The target is Nlp, a transcriptional regulator from Burkholderiales, or possibly one domain of it: MTMDTQKCMQPKDWHPADVKAALEKRGVSLRKLAKTHGYSHFQRVLTTHWWAAEQIVAAALGLRAEEIWPSRYEVSRERAKNRTSEVAPV

The starting binder is a nanobody of 118 residues: EVQLVESGGGLVQAGGSLRLSCAASGFTFSTLFTGWYRQAPGKQRVVVASILYNGITLYPDSVKGRFTISRDNAKNTVYLQMNSLKPEDTAVYYCAKIYLIPGLTEHWGQGTQVTVSS

Predicted structure:
């Protein structure tokens, strides 16, 4: 199966409602995650690239952040740079 | 039942270092997060380091570059290396483990005092 420029093979970013529903099905909420990690305005992760908050949400869902927000991670898919996961300034 | 015991606190002069340990006892589930938190007198408890299940570490700017969280899965222990300590780091330090069973379950240690004198 060939991926033709793979715009059709790029999974779309999850809709914000789907992120919230998935968290609720696991018994968590953005509010709980924010409180546990001491962040304010944590809901911005649903609409804005925010590496640290994305990692927290992804961990709560048992996924990688790239699986939830593929568009936010396309540029950072450099081969040897998988370990450089934090964007400055955070 | 999981119990967390912090150790390694104490009195240290500014510029010094301390290494805190958080040993978990009992059976542990897959941990979603482990974090170090601190609470100074009259202030809210705040996070100073987190390590996620996949090994990613997160730090607020106030300690970034000075504090390092690490874990030793064989000993079921999480560490906080604190270097270049300042008087404003004086606080009770707590570790917490967060599990996703059932829902978001939190287990907290009793805390260990860190005092940094100038």
């Amino acid at each position: 199966m060939t991926m033709d420029t793979q715009k059709c093979m790029q999974p779309k970013d999850w809709h914000p409602a789907d992120v919230k529903a998935a968290l609720e099905k696991r018994g968590v909420s953005l509010r709980k995650l924010a409180k546990t990690h001491g962040y304010s305005h944590f809901q911005r992760v649903l609409t804005t690239h925010w590496w640290a908050a994305e990692q927290i949400v992804a961990a709560a869902l048992g996924l990688r952040a790239e699986e939830i927000w593929p568009s936010r991670y396309e540029v950072s898919r450099e081969r040897a740079k998988n370990r450089t996961s934090e964007v400055a300034p955070v | 039942e999981v119990q967390l015991v912090e150790s390694g606190g104490g009195l240290v002069q500014a510029g010094g270092s301390l290494r805190l340990s958080c040993a978990a006892s009992g059976f542990t589930f897959s941990t979603l997060f482990t974090g170090w938190y601190r609470q100074a007198p009259g202030k809210q408890r705040v996070v100073v380091a987190s390590i996620l299940y996949n090994g990613i570490t997160l730090y607020p700017d106030s300690v970034k570059g000075r504090f390092t969280i690490s874990r030793d899965n064989a000993k079921n222990t999480v560490y906080l290396q604190m270097n270049s300590l300042k008087p404003e780091d004086t606080a009770v330090y707590y570790c917490a483990k967060i599990y996703l069973i059932p829902g978001l379950t939190e287990h907290w240690g009793q805390g260990t005092q860190v005092t940094v004198s100038s």

The site is mostly helical. On the target, Trp51, Ala52, Gln55, Ile56, Ala59 and Ala60 form a largely nonpolar stretch, while Lys32, Leu33, Thr36 and His37 offer a more mixed surface. Arg26 and the loop residues Gly27 and Val28 complete the site. The nanobody meets it with all three binding loops, CDR1 to CDR3, and with framework residues Tyr37 and Val47. Numbering is sequential along each chain and follows no antibody scheme.

Each round makes one or two replacements in the best design so far, called the reference. All structures and effects described here come from computation, and none was measured in an experiment.

Round 1 pairs F33L in CDR1 with Y53H in CDR2. The binder's Phe33 rests against target His37, and its Tyr53 against target Ala59. The pair is predicted to be neutral, so the starting design remains the reference. The new leucine still touches His37, whereas the histidine finds no lasting partner. This suggests that neither original aromatic ring is essential.

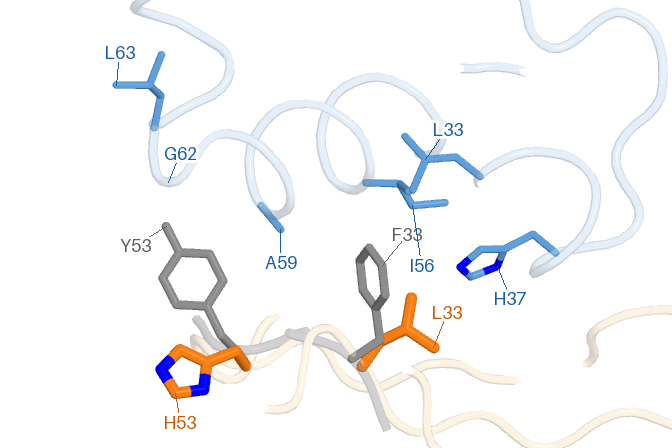
F33L and Y53H near target His37 and Ala59, with old side chains in gray, new ones in orange and target residues in blue. Throughout, dashed lines are the polar contacts of just the one model drawn; only those that persist from model to model count as bonds in the text.

Round 2 tries S50N in CDR2, where the serine just grazes target His37. The variant is inferior by the score and is set aside. It cannot be placed reliably on the target, so its contacts are unknown. One possibility is that the space beside His37 is too tight for the larger asparagine.

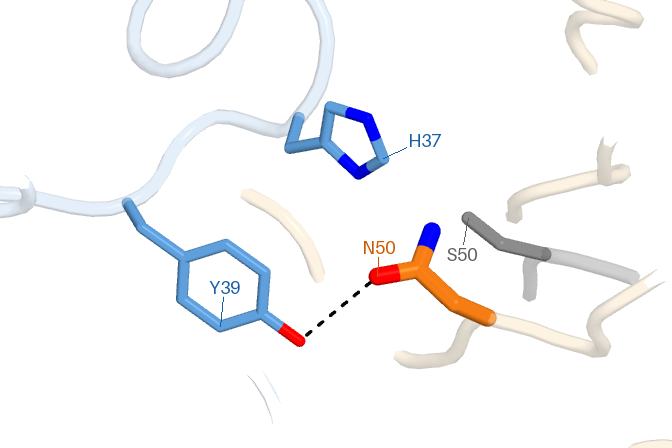
S50N beside target His37 and Tyr39.

In round 3, I56T alters a CDR2 isoleucine that lies against target Trp51 and Gln55. This replacement is expected to reduce affinity, and no dependable binding arrangement emerges. Threonine keeps the branched shape but loses nonpolar surface and adds a hydroxyl, which probably makes it a poorer partner for the tryptophan ring.

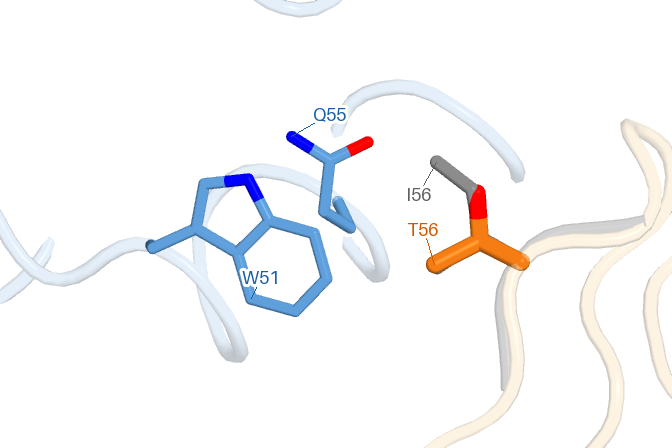
I56T overlaid on the reference pose, with target Trp51 and Gln55.

Round 4 combines Y53N and I56V, changing the CDR2 tyrosine on target Ala59 and the isoleucine on target Trp51 and Gln55. The combination is predicted to be beneficial and becomes the reference. Val56 retains both partners, while Asn53 only brushes Ala59. Valine is about the size of threonine, which supports the idea that position 56 needs nonpolar character more than length. The gain cannot be assigned to either replacement alone.

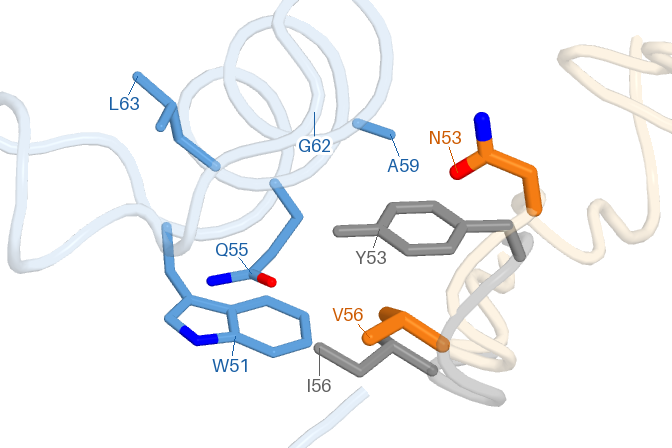
I56V and Y53N with target Trp51, Gln55 and Ala59.

Round 5 moves to CDR3 with L100F, at a leucine that leans on target Arg26. The score is essentially unchanged, and the leucine stays. The phenylalanine settles against target Val28 instead, so it may simply exchange one contact for another of similar worth.

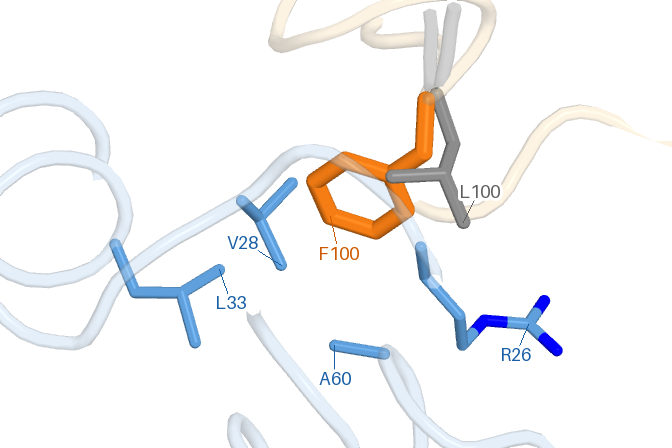
L100F among target Arg26, Val28, Leu33 and Ala60.

Round 6 tests F33S. In the current reference, this CDR1 phenylalanine touches target Leu33, His37 and Ile56. The replacement is predicted to be deleterious. Serine holds no steady contact, and the nanobody shifts, with its Leu32 leaving target Ala60 and its Leu104 leaving target Val28, although other CDR3 contacts form. A sizeable nonpolar side chain at binder position 33 seems to help seat the surrounding interface.

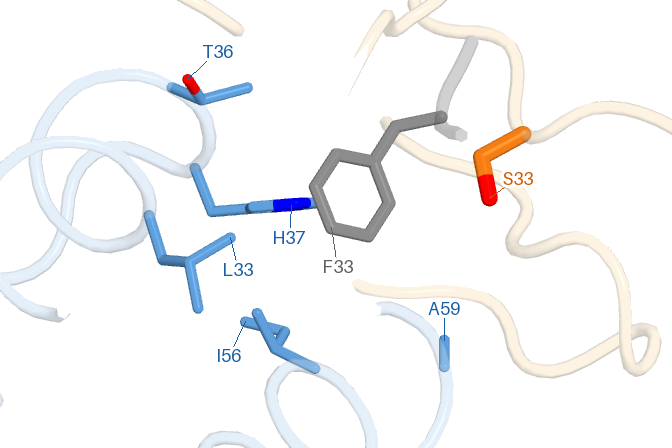
F33S with target Leu33, Thr36, His37 and Ile56.

Round 7 brings together L58Y in CDR2 and E106A in CDR3. Leu58 nestles among target Trp51, Ala52 and Ile56, while Glu106 only just reaches target Thr36. By the score, the variant is far inferior, and it has no convincing placement on the target. Tyrosine may be too large for the space that leucine fills, though losing the glutamate could also contribute.

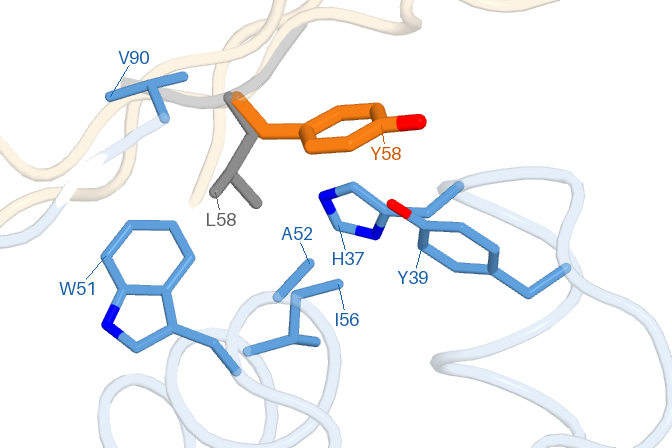
L58Y superimposed on the reference pose, near target Trp51, Ala52 and Ile56.

In round 8, L52D and L58G replace two CDR2 leucines. The first contacts target Gln55 and Ala59, and the second target Trp51, Ala52 and Ile56. Affinity is expected to fall sharply, and the modelled complex is too uncertain to interpret. A charge now stands in for one nonpolar side chain and the other is gone entirely, so either change could plausibly undo the packing on this helix.

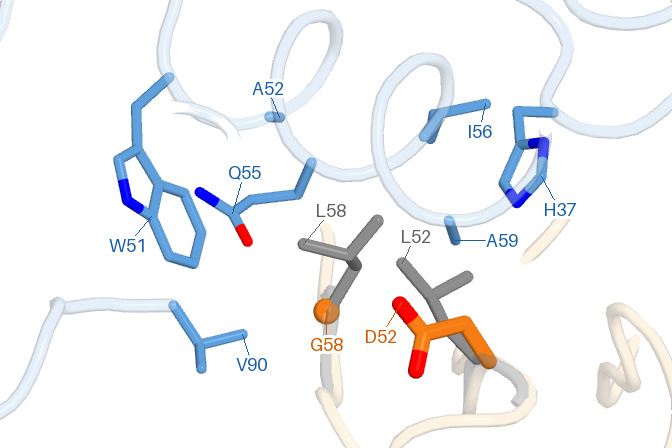
L58G and L52D laid over the reference pose, with target Trp51, Ala52, Gln55, Ile56 and Ala59.

Round 9 makes the single replacement N54T, at a CDR2 asparagine with no stable target contact. The result is superior by the score and is carried forward as the reference. Threonine has no steady partner in this model either, and binder Leu100 loses its contact with target Arg26. The contacts do not explain the gain, though an effect on loop shape is possible.

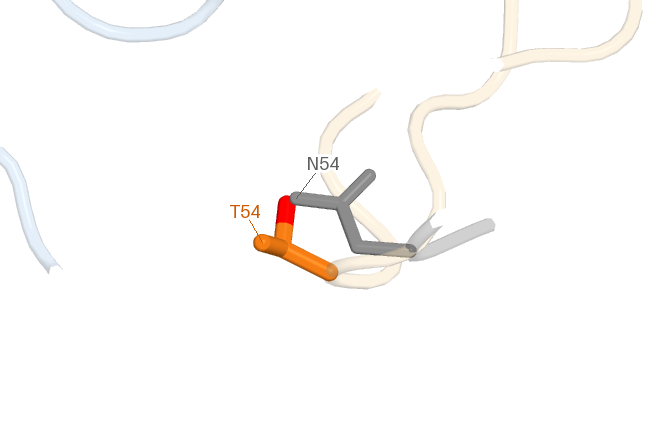
N54T, with no target residue near enough to be drawn.

Round 10 introduces V56H and L58N in CDR2. Both original residues touch target Trp51, with the valine also reaching Gln55 and the leucine Ala52 and Ile56. The pair is predicted to be strongly deleterious, leaving no trustworthy pose. Two polar side chains probably suit this nonpolar patch poorly, since burying them costs hydrogen bonds to water. Their separate effects are unknown.

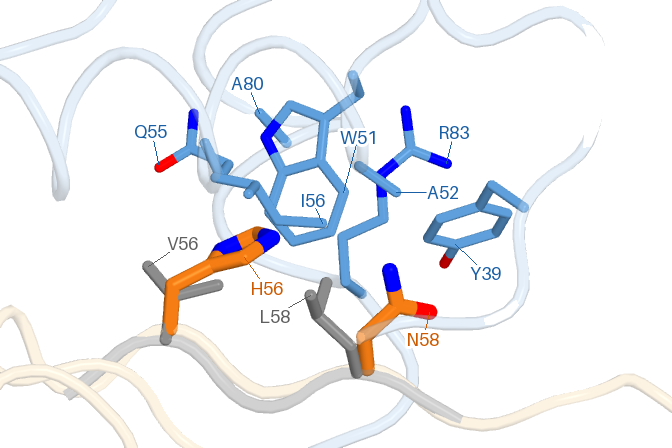
L58N and V56H overlaid on the reference pose, around target Trp51, Ala52, Gln55 and Ile56.

Round 11 stays in CDR2 with L52P and T57D. Leu52 lies across target Gln55 and Ala59, and Thr57 makes glancing contact with target Trp51. A large loss of affinity is expected, and the binding geometry is unresolved. Proline could distort the backbone while removing the leucine's packing, and aspartate could bring an unwelcome charge near the tryptophan.

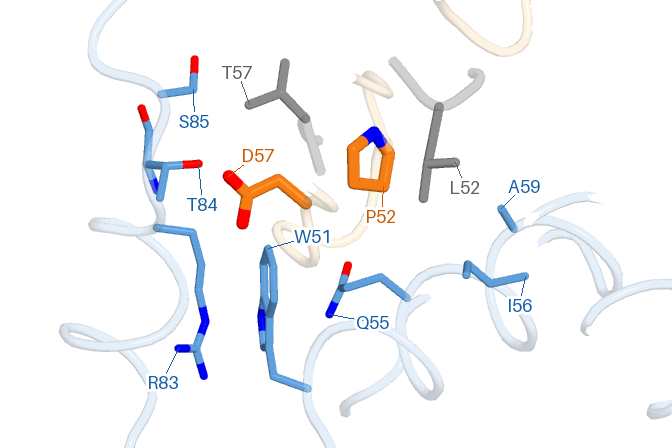
L52P and T57D placed on the reference pose, near target Trp51, Gln55 and Ala59.

Round 12 couples V56W in CDR2 with L100I in CDR3. The valine sits on target Trp51 and Gln55, and the leucine now rests on target Ala60. This variant scores as far inferior to the reference. The new tryptophan keeps Trp51 but trades Gln55 for target Pro89, while the isoleucine keeps Ala60 and adds target Arg26. Excess bulk at binder position 56 seems the likelier cause, although the round does not isolate it.

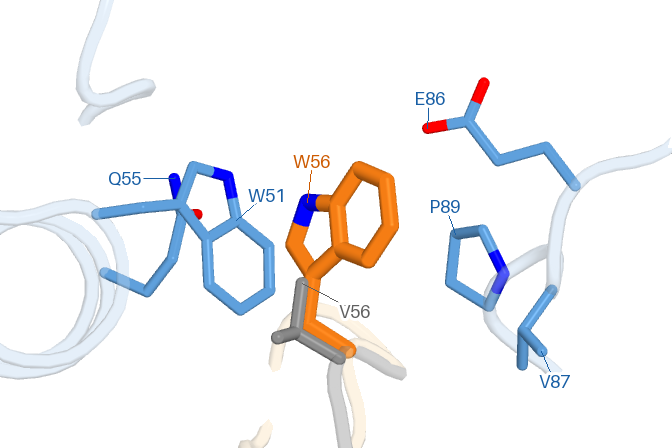
V56W with target Trp51, Gln55 and Pro89.

Round 13 applies F33Q to the CDR1 ring, which in this reference lies against target Thr36 and His37. The change is expected to reduce affinity. Glutamine does form a hydrogen bond to His37, but that apparently fails to repay the lost nonpolar packing. A new hydrogen bond can be worth less than the contact it displaces.

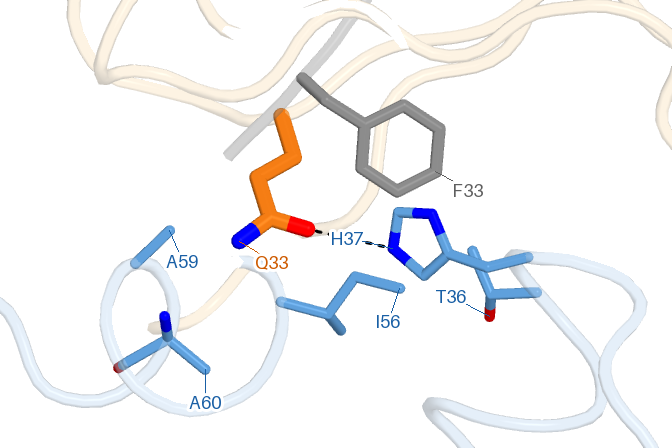
F33Q beside target Thr36 and His37.

In round 14, P102G replaces a CDR3 proline that has no lasting contact with the target. It is predicted to be strongly beneficial, and the variant becomes the reference. Glycine makes no steady contact itself, but binder Ser50 now packs against target His37 and binder Leu100 regains target Arg26. The effect is presumably indirect: removing proline's backbone restraint may let the loop, and the nanobody with it, settle more comfortably.

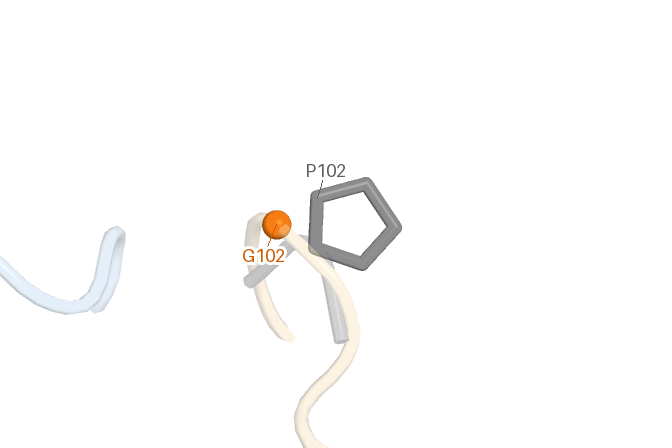
P102G, with no target residue within drawing distance.

Round 15 changes the next CDR3 residue with G103V. The glycine lightly touches target Arg26 and Gly27. The predicted effect is neutral, and the reference is retained. Valine makes the same faint contacts, suggesting that there is room for a side chain here but little for it to grip.

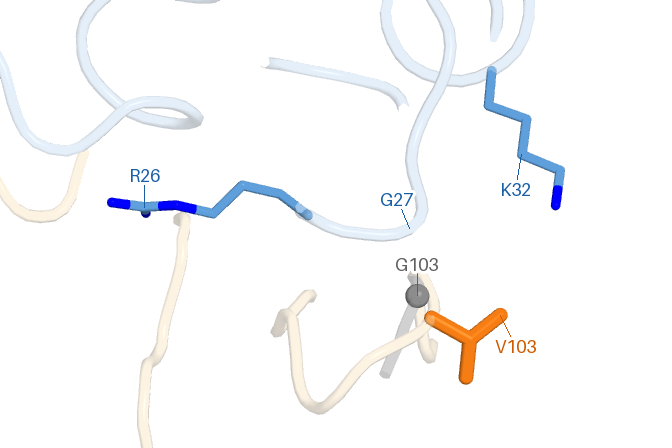
G103V near target Arg26, Gly27 and Lys32.

Round 16 examines L52T, at the CDR2 leucine spanning target Gln55 and Ala59. The replacement is expected to reduce affinity greatly. Threonine keeps Ala59 but loses Gln55, and contacts rearrange elsewhere, including the loss of binder Ser50's packing on target His37. With no second replacement involved, this is the clearest sign that leucine's reach and nonpolar surface matter here.

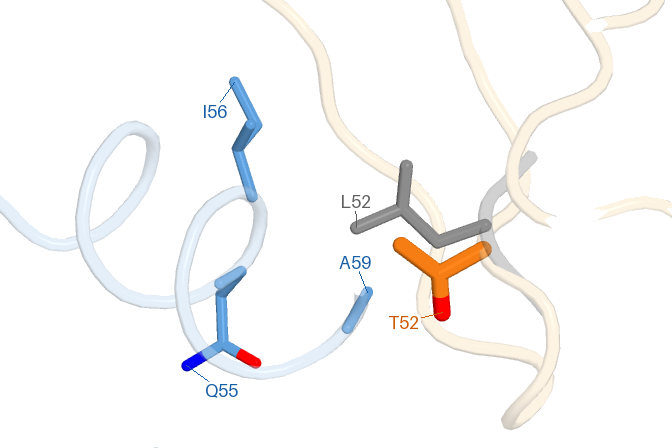
L52T with target Gln55, Ile56 and Ala59.

Round 17 places L32R in CDR1, where the leucine covers target Ala59 and Ala60. The score puts this variant far below the reference. The arginine hydrogen bonds to the backbone of Ala59, but its positive charge lies close to target Arg26. The nanobody shifts, and its Ser50 loses hold of target His37. Charge repulsion and the loss of a nonpolar cover for the alanines are both likely contributors.

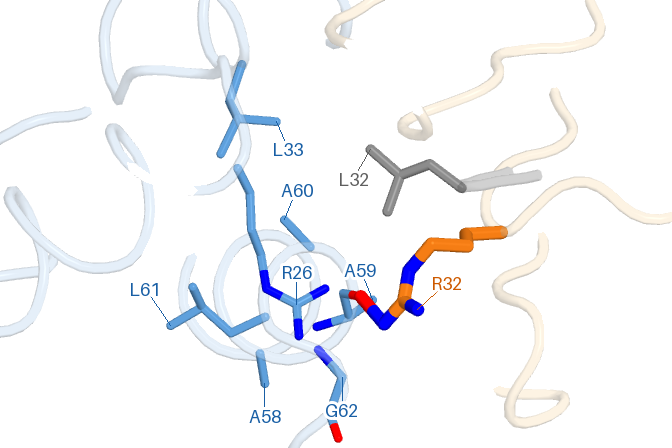
L32R near target Arg26, Ala59 and Ala60.

Round 18 joins F33N in CDR1 to N53V in CDR2. The phenylalanine contacts target Thr36 and His37, while the asparagine skims target Ala59. Together they are predicted to be highly deleterious, with no reliable pose to inspect. Another polar residue at binder position 33 would fit the losses seen with serine and glutamine, but the valine may share the blame.

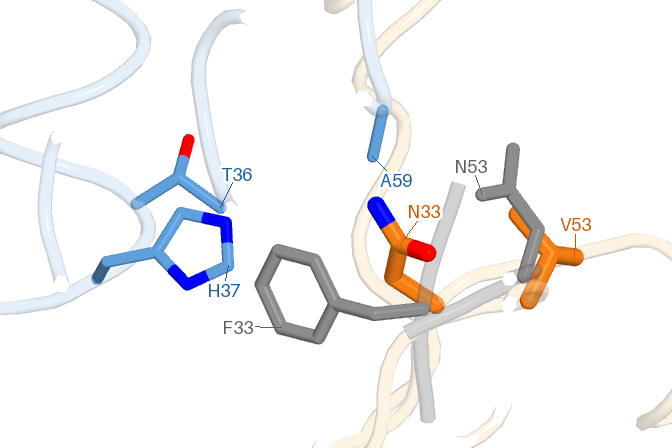
F33N and N53V with target Thr36, His37 and Ala59.

The best design overall is the reference from round 14, which carries Y53N, N54T, I56V and P102G: EVQLVESGGGLVQAGGSLRLSCAASGFTFSTLFTGWYRQAPGKQRVVVASILNTGVTLYPDSVKGRFTISRDNAKNTVYLQMNSLKPEDTAVYYCAKIYLIGGLTEHWGQGTQVTVSS

It is far superior to the start by the score, and its interface is modelled with confidence. In this complex, binder Thr54 also touches target Ala59.

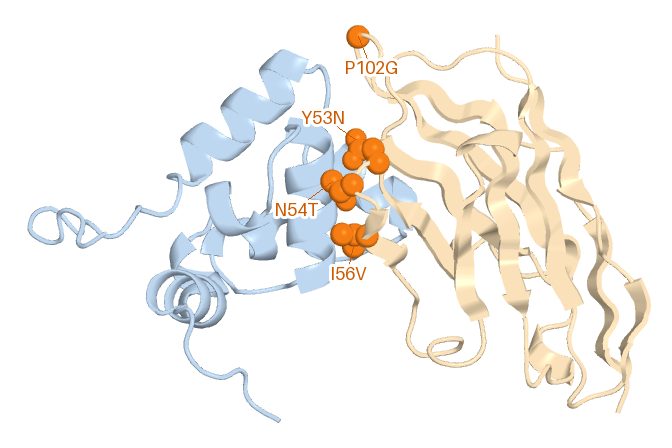
The whole final complex, with the target in pale blue, the binder in pale orange and side chains that differ from the start as orange spheres.

For this target, the predictions favor a binder that covers the helix from Trp51 to Ala60 with moderately sized aliphatic side chains. On the nanobody, that means Leu32 over target Ala59 and Ala60, Leu52 over Gln55 and Ala59, and Val56 and Leu58 around Trp51. The case for Leu58 is less direct, since it is only replaced alongside other residues. Binder position 33 prefers a substantial nonpolar group against target His37, with phenylalanine retained and leucine apparently tolerated.

Around that core, the favored design has two polar anchors: the small Ser50 hydrogen bonds to target His37, and framework Tyr37 to the backbone of target Thr36. In CDR3, Leu100 and Leu104 cover the area around target Val28, and positions 100 and 103 accept the larger nonpolar residues tried singly, without gain. The predictions also prefer threonine to asparagine at binder position 54 and, strongly, glycine to proline at 102, so residues with little direct contact deserve attention. They argue against polar or charged replacements in the nonpolar core, a positive charge near target Arg26, and probably extra bulk at binder positions 50, 56 and 58.